Designing a nanobody against a Brevibacillus laterosporus transcriptional regulator

This site on a transcriptional regulator from Brevibacillus laterosporus mixes charged and hydrophobic side chains across helices and loops. A binder has to cover the greasy parts without burying charges or backbone polar groups that lack a partner. The structures and all effects on binding described here come from computation, not measurement.

The target sequence, possibly one domain of the protein: MFVCCSYIIRTNVPELEVHMRKLSPRKLQVFKEIKTYTDEMRYSPTVRELCNLTGIKSTSTMHRHLDDLRKMGVLTWDEGRPRTLTISEGWEKYVV

The starting nanobody, 112 residues long: EVQLVESGGGLVQAGGSLRLSCVASGIDVRLHAIAWYRQPPGNERDWVATILGRNTNYADSVKGRFTVSRDNAKNTLYLQMNSLEPEDTATYYCWDFDSDIWGQGTLVTVSS

Folding the sequences together gives this model.
Amino acid sequence: MFVCCSYIIRTNVPELEVHMRKLSPRKLQVFKEIKTYTDEMRYSPTVRELCNLTGIKSTSTMHRHLDDLRKMGVLTWDEGRPRTLTISEGWEKYVV
Amino acid sequence: EVQLVESGGGLVQAGGSLRLSCVASGIDVRLHAIAWYRQPPGNERDWVATILGRNTNYADSVKGRFTVSRDNAKNTLYLQMNSLEPEDTATYYCWDFDSDIWGQGTLVTVSS
């Protein structure tokens, strides 16, 4: 623990990555497209629109990414209703 | 170091309730996405619920019956399980997304 405190005190020592996990590049891409689209359009994208924006051609693959984001707690939606993807508070920590 | 310790499991009759606890150390539960998973006997771990900040998400199979809450002063998460069914029998784990650390699990057995 003392070594960790020394690392934190030093101005040019980066934070230890071992105790923080980040989104995979593909999931990060999906999340950012949802955020950008929603900020610009003022409504959420459909799954088809997300596939077009990200280049992910399989809707089943897109649904897997969306489900992982939901299980992480950064995304939610209403099943069976389009344009209900909603970014949850606290997402900033996981989008670098 | 990050540690998660689950407790509160036991034997309960169908229709009953249990409250599970997940005591965290080495992290601040206010700042992490922390989830409950369960592993039924002979099966894979299934996602149950996640809490991040003020947001809670639930698997469809437990919506309306299970509630996640947090006691920030005790750095502890709770899983309140109501209207328990035999299909809820499993070892329940808490999991911290940031560190990818799992607790040891606590066994819940629901008898009919």

Numbering runs sequentially along each chain, without an antibody numbering scheme. Every change is made in the binder, and each trial is built on and compared with the template, the best design so far.

Trial 1 is T50→V in CDR2. The threonine rests against target K71 and hydrogen-bonds to its backbone. The variant ranks lower and has no reliable pose. Valine has nearly the same shape but no hydroxyl, so the missing hydrogen bond is the likely cost.

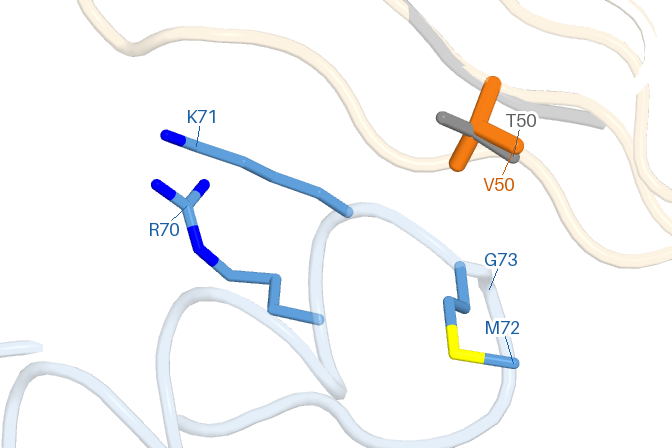
T50→V near target R70, K71, M72 and G73, with the old side chain gray, the new one orange and target residues blue. These views use one predicted model apiece and draw its polar contacts as dashes; the text goes by what most predictions agree on, which may be fewer bonds.

Trial 2 makes A33→L in CDR1, where alanine lies against target Y94 and forms a backbone hydrogen bond with it. Predicted binding is reduced, and the binder cannot be placed with confidence. Leucine may be too bulky for such a close approach.

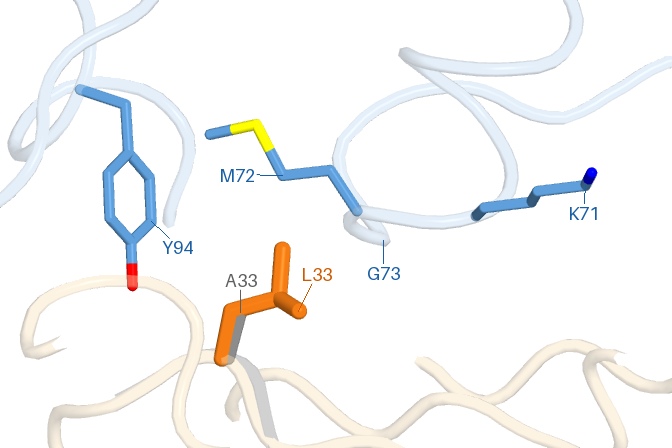
A33→L laid onto the template's pose, with target M72, G73 and Y94.

Trial 3 tests F97→Y in CDR3, whose ring packs against target R21, M72 and Y94. This design ranks higher and becomes the template. Tyrosine keeps the same three partners, so the contacts do not explain the gain, though a hydroxyl may suit the partly polar surroundings.

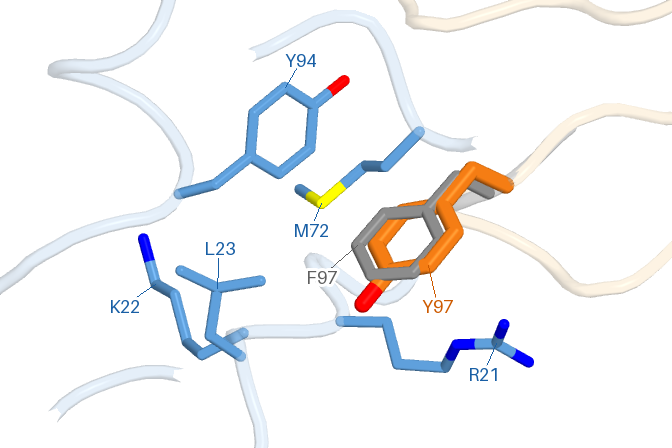
F97→Y among target R21, K22, M72 and Y94.

Trial 4 combines N55→T + D96→N + Y97→F. In CDR2, N55 hydrogen-bonds to the target's G73 backbone and to S88, which it also lies against. D96 has no lasting contact, and Y97 sits against target R21, M72 and Y94. Predicted binding is greatly reduced, with no dependable pose. Restoring phenylalanine undoes the previous gain, and threonine may be too short to replace asparagine's bonds, but the three effects cannot be separated.

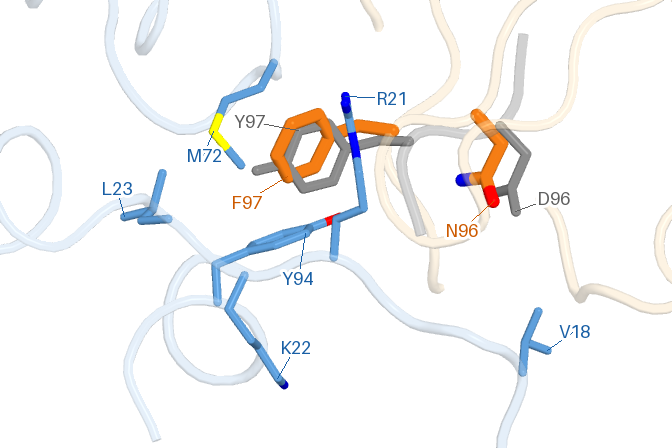
Y97→F + D96→N, shown with target R21, K22, M72 and Y94.

Trial 5 is D98→I in CDR3. The aspartate forms a salt bridge with target K93, and both hydrogen-bonds to and packs against target Y94. The variant ranks far lower, and its placement is uncertain. Isoleucine can make neither polar side-chain interaction, which probably matters in this template.

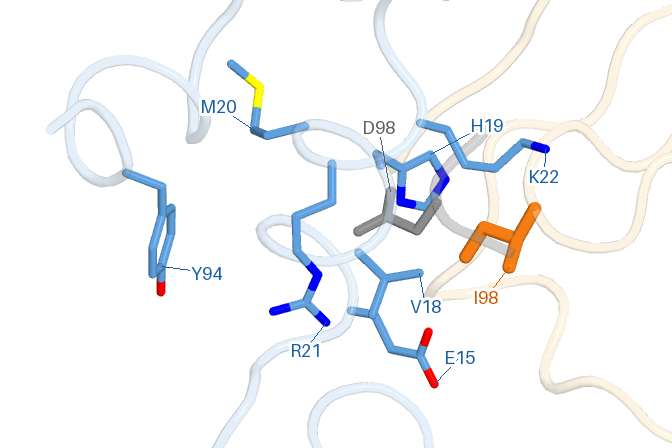
D98→I near target V18, M20, R21 and Y94.

Trial 6 makes L31→P + A33→S + D98→I. In CDR1, the L31 backbone bonds to target K93, and A33 has its packing and backbone bond with target Y94. D98 engages both of those target residues. Predicted binding is improved, and all three changes enter the template.

P31 now makes a backbone hydrogen bond to target Y94, while S33 keeps alanine's contacts and adds a bond to the target's M72 backbone. I98 packs against target M20, K93 and Y94 and pairs backbone to backbone with R21. Since D98→I alone ranks far lower, its effect seems to depend on CDR1. Perhaps the altered loop seats the binder so that isoleucine finds nonpolar surface, but neither CDR1 change can be credited on its own.

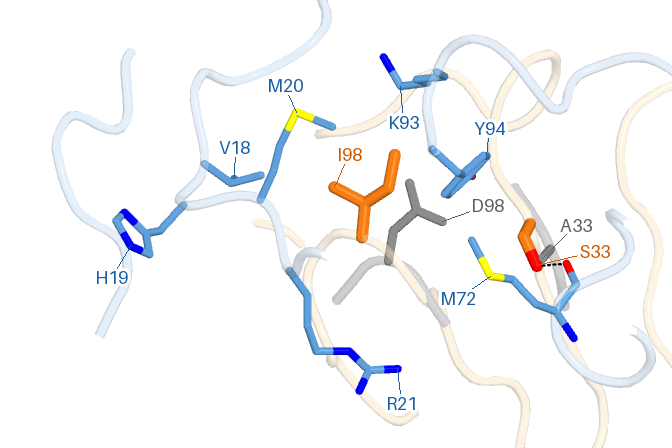
D98→I + A33→S with target M20, R21, M72, K93 and Y94.

Trial 7 puts L52→R in CDR2, where leucine covers target G73, V74 and Y94. The design ranks far lower and yields no trustworthy pose. A long, charged side chain is probably a poor fit for this largely nonpolar patch.

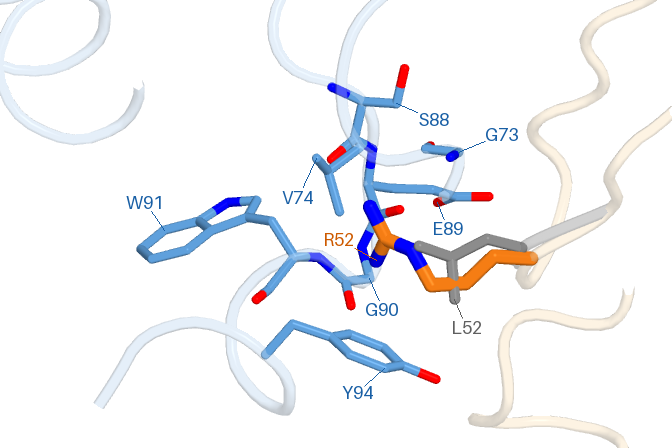
L52→R laid onto the template's pose, near target G73, V74, E89 and Y94.

Trial 8 is R54→S in CDR2, at a residue with a backbone hydrogen bond to target E89. Predicted binding is essentially unchanged, and the template stays. Serine makes no persistent contact, which suggests that both the bond and arginine's charge are dispensable.

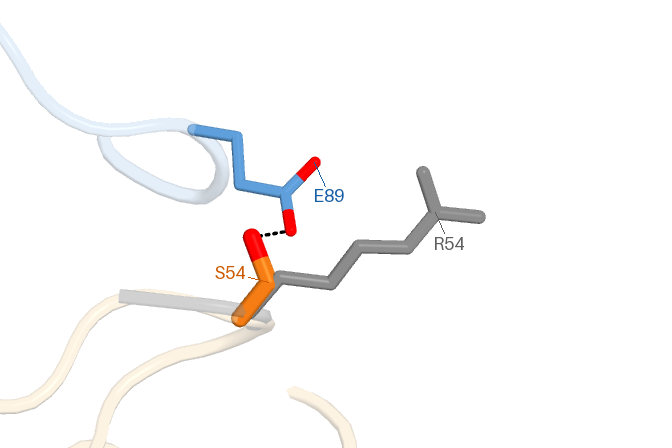
R54→S beside target E89.

Trial 9 joins G26→R + L52→R + G53→I. In CDR1, G26 pairs its backbone with that of target L16. L52 covers target G73, V74 and Y94, and G53 just grazes target E89. Predicted binding is greatly reduced, and no clear pose emerges. L52→R does comparable harm alone, so little can be learned about the two glycines.

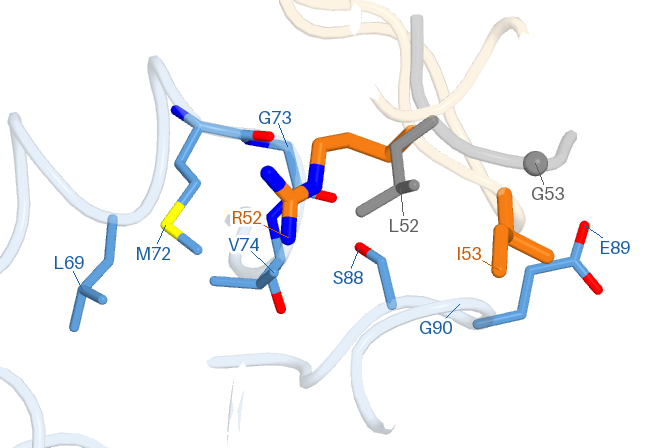
L52→R + G53→I laid onto the template's pose, with target G73, V74, S88 and E89.

Trial 10 tries L52→I at the same contact with target G73, V74 and Y94. It ranks far lower, without a reliable placement. Isoleucine matches leucine in size and hydrophobicity but branches closer to the backbone, so shape appears to matter here as well as polarity.

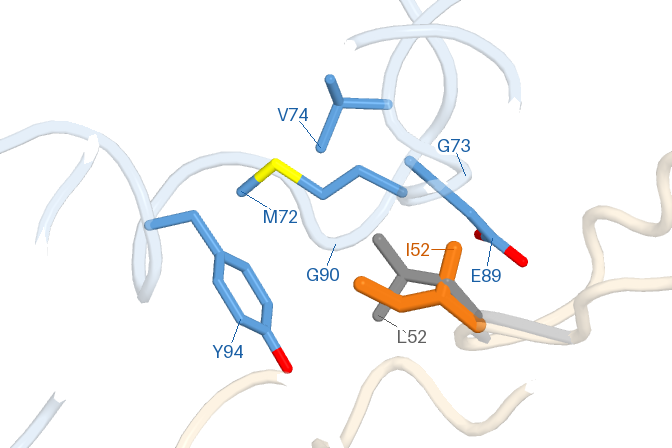
L52→I laid onto the template's pose, against target G73, V74 and Y94.

Trial 11 is W95→D in CDR3, where the indole lies against target R21. Predicted binding is greatly reduced. The aspartate does form a salt bridge with that arginine, but the pose shifts and I98 loses its packing against target M20. The ion pair apparently cannot replace a broad aromatic surface, which may also support the binder's loop.

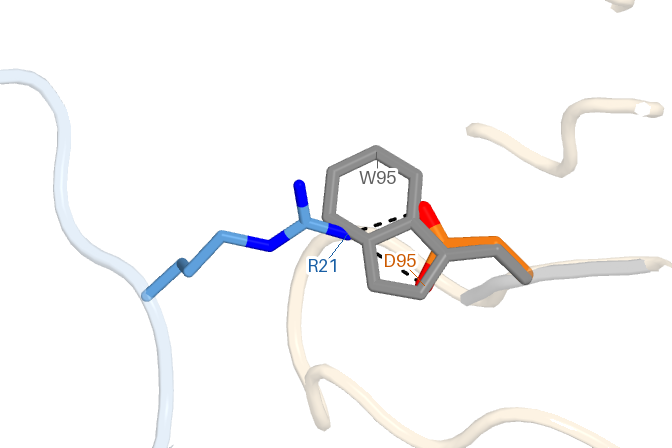
W95→D near target R21, with the old binder laid onto the new pose.

Trial 12 combines L52→T + G53→A + N57→S in CDR2. L52 sits on target G73, V74 and Y94, and G53 brushes target E89. N57 packs against target R70 and hydrogen-bonds to the backbones of R70 and L75. The variant ranks far lower, with its pose unresolved. Threonine offers less nonpolar surface and serine may not span both backbone groups, though no single change can be blamed.

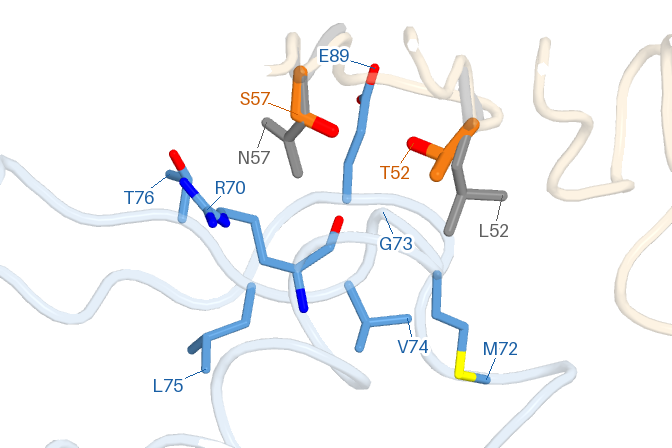
L52→T + N57→S laid onto the template's pose, with target R70, G73, V74 and L75.

Trial 13 makes S33→T + I98→F + S99→G. S33 bonds to the target's M72 backbone and to Y94, against which it also packs. I98 touches target M20, K93 and Y94 and pairs with the R21 backbone, while S99 only skims target V18. Predicted binding is greatly reduced, and the binder has no settled position. Crowding at 33 or 98, or a looser CDR3 from the glycine, could be responsible.

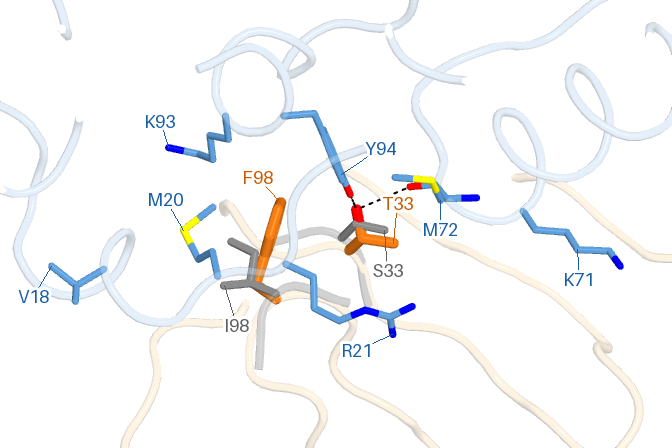
I98→F + S33→T among target M20, R21, M72, K93 and Y94.

Trial 14 is G53→R + R54→K + S99→R. G53 and S99 make only glancing contact with target E89 and V18 respectively, and R54 has its backbone bond to E89. The design ranks far lower and gives no credible pose. Added positive charge brings no evident benefit despite the nearby glutamate. Replacing glycine may strain the CDR2 turn, but that change is not isolated.

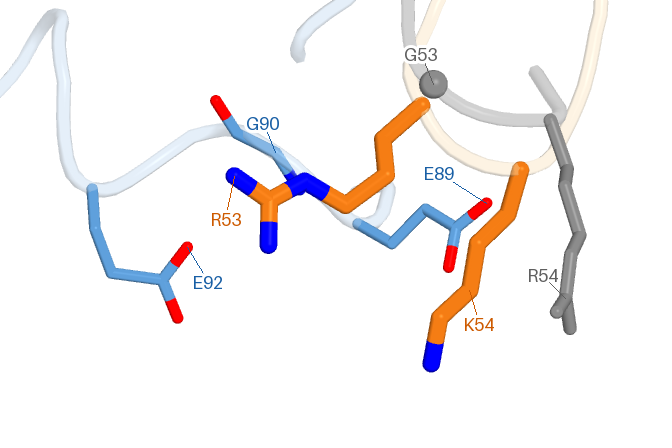
G53→R + R54→K laid onto the template's pose, near target E89, G90 and E92.

Trial 15 tests I101→V, at a CDR3 residue with no consistent target contact. Predicted binding is about the same, so the template is kept. Valine likewise has no steady partner, and removing one carbon here presumably leaves the interface alone.

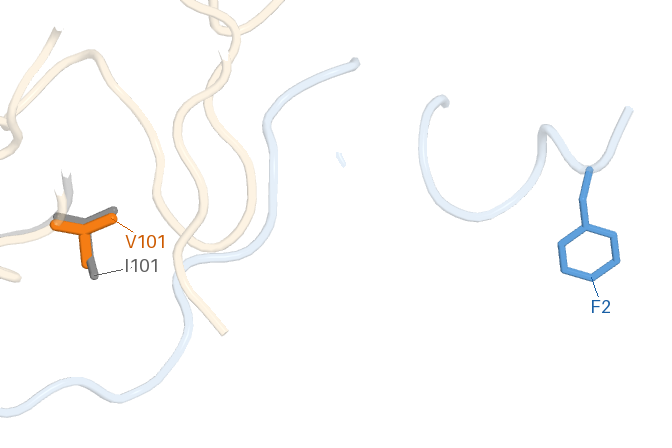
I101→V shown with target F2.

Trial 16 makes L52→M, again on target G73, V74 and Y94. The variant ranks far lower, although methionine touches the same three residues. N55 loses its bonds to the target's G73 backbone and S88, gaining one to the E89 backbone, and I98 no longer packs against target K93. Leucine's exact shape may hold the surrounding contacts in register, which would fit every substitution tried at 52.

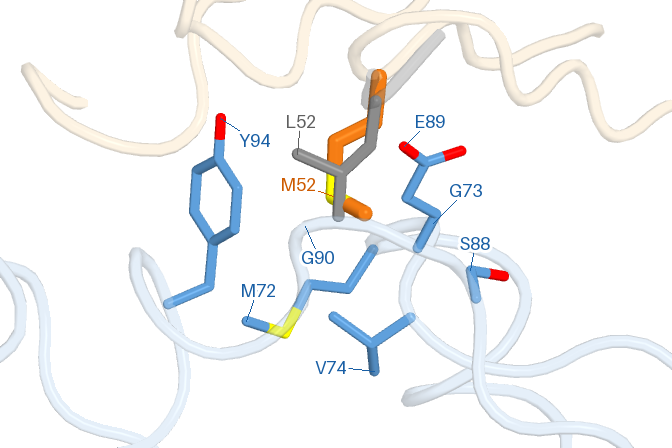
L52→M with target G73, V74, S88, E89 and Y94.

Trial 17 is R54→T, at the residue whose backbone bonds to target E89. Predicted binding is improved, and this design becomes the template. Threonine has no steady contact of its own, but the pose shifts. P31 gains packing against target E15, S33 trades its contacts with target Y94 for a backbone bond to H19, and L52 moves from target Y94 to W91. Serine here is neutral, so removing arginine is not enough to explain the gain. Threonine's branched side chain may instead favor a different CDR2 conformation.

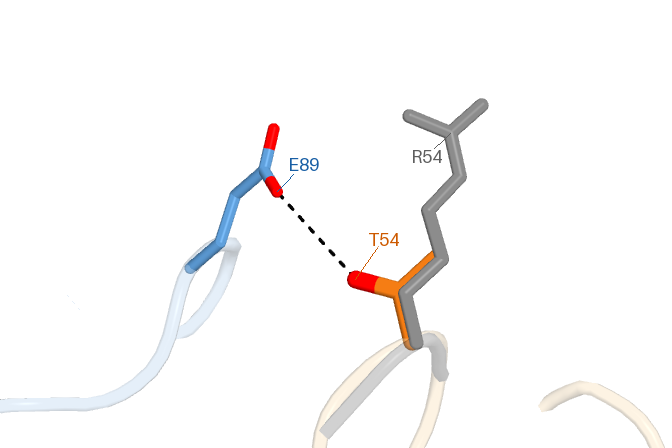
R54→T beside target E89, with the old binder laid onto the new pose.

The best design overall carries L31→P + A33→S + R54→T + F97→Y + D98→I. It ranks far higher than the start, and its predicted interface is moderately confident.

The final sequence: EVQLVESGGGLVQAGGSLRLSCVASGIDVRPHSIAWYRQPPGNERDWVATILGTNTNYADSVKGRFTVSRDNAKNTLYLQMNSLEPEDTATYYCWDYISDIWGQGTLVTVSS

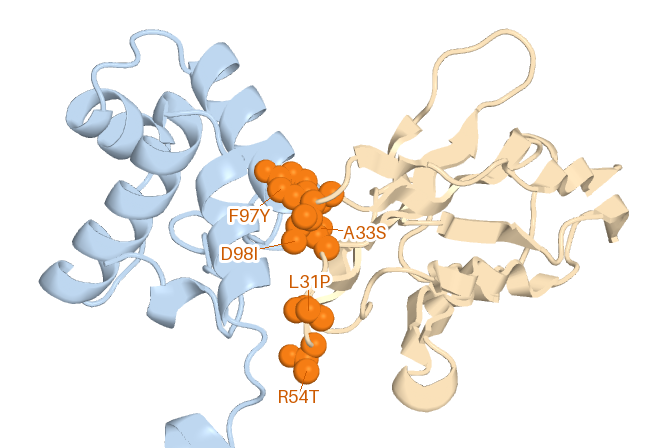
The whole final complex, with the target pale blue, the binder pale orange and side chains that differ from the start as orange spheres.

The predictions favor a binder that supplies small polar side chains to the target's backbone from R70 to L75. Binder T50 bonds to K71, S33 to M72, N55 to G73 and also S88, and N57 to R70 and L75. Of these, only the hydroxyl at 50 is tested alone. Framework W47 adds packing against target R70 and K71, and position 52 calls specifically for leucine, which ends up against target G73 and W91.

Around the target helix containing H19, the favored contacts are mostly packing. Binder Y97 meets H19, K22 and M72, I98 meets E15, V18 and H19, and P31 and H32 lie against E15. Isoleucine at 98 is favored only together with the CDR1 changes, and threonine at 54 seems to help indirectly. The predictions argue against valine at 50, bulk at 33, substitution of L52, and trading W95 for an acid to gain a salt bridge.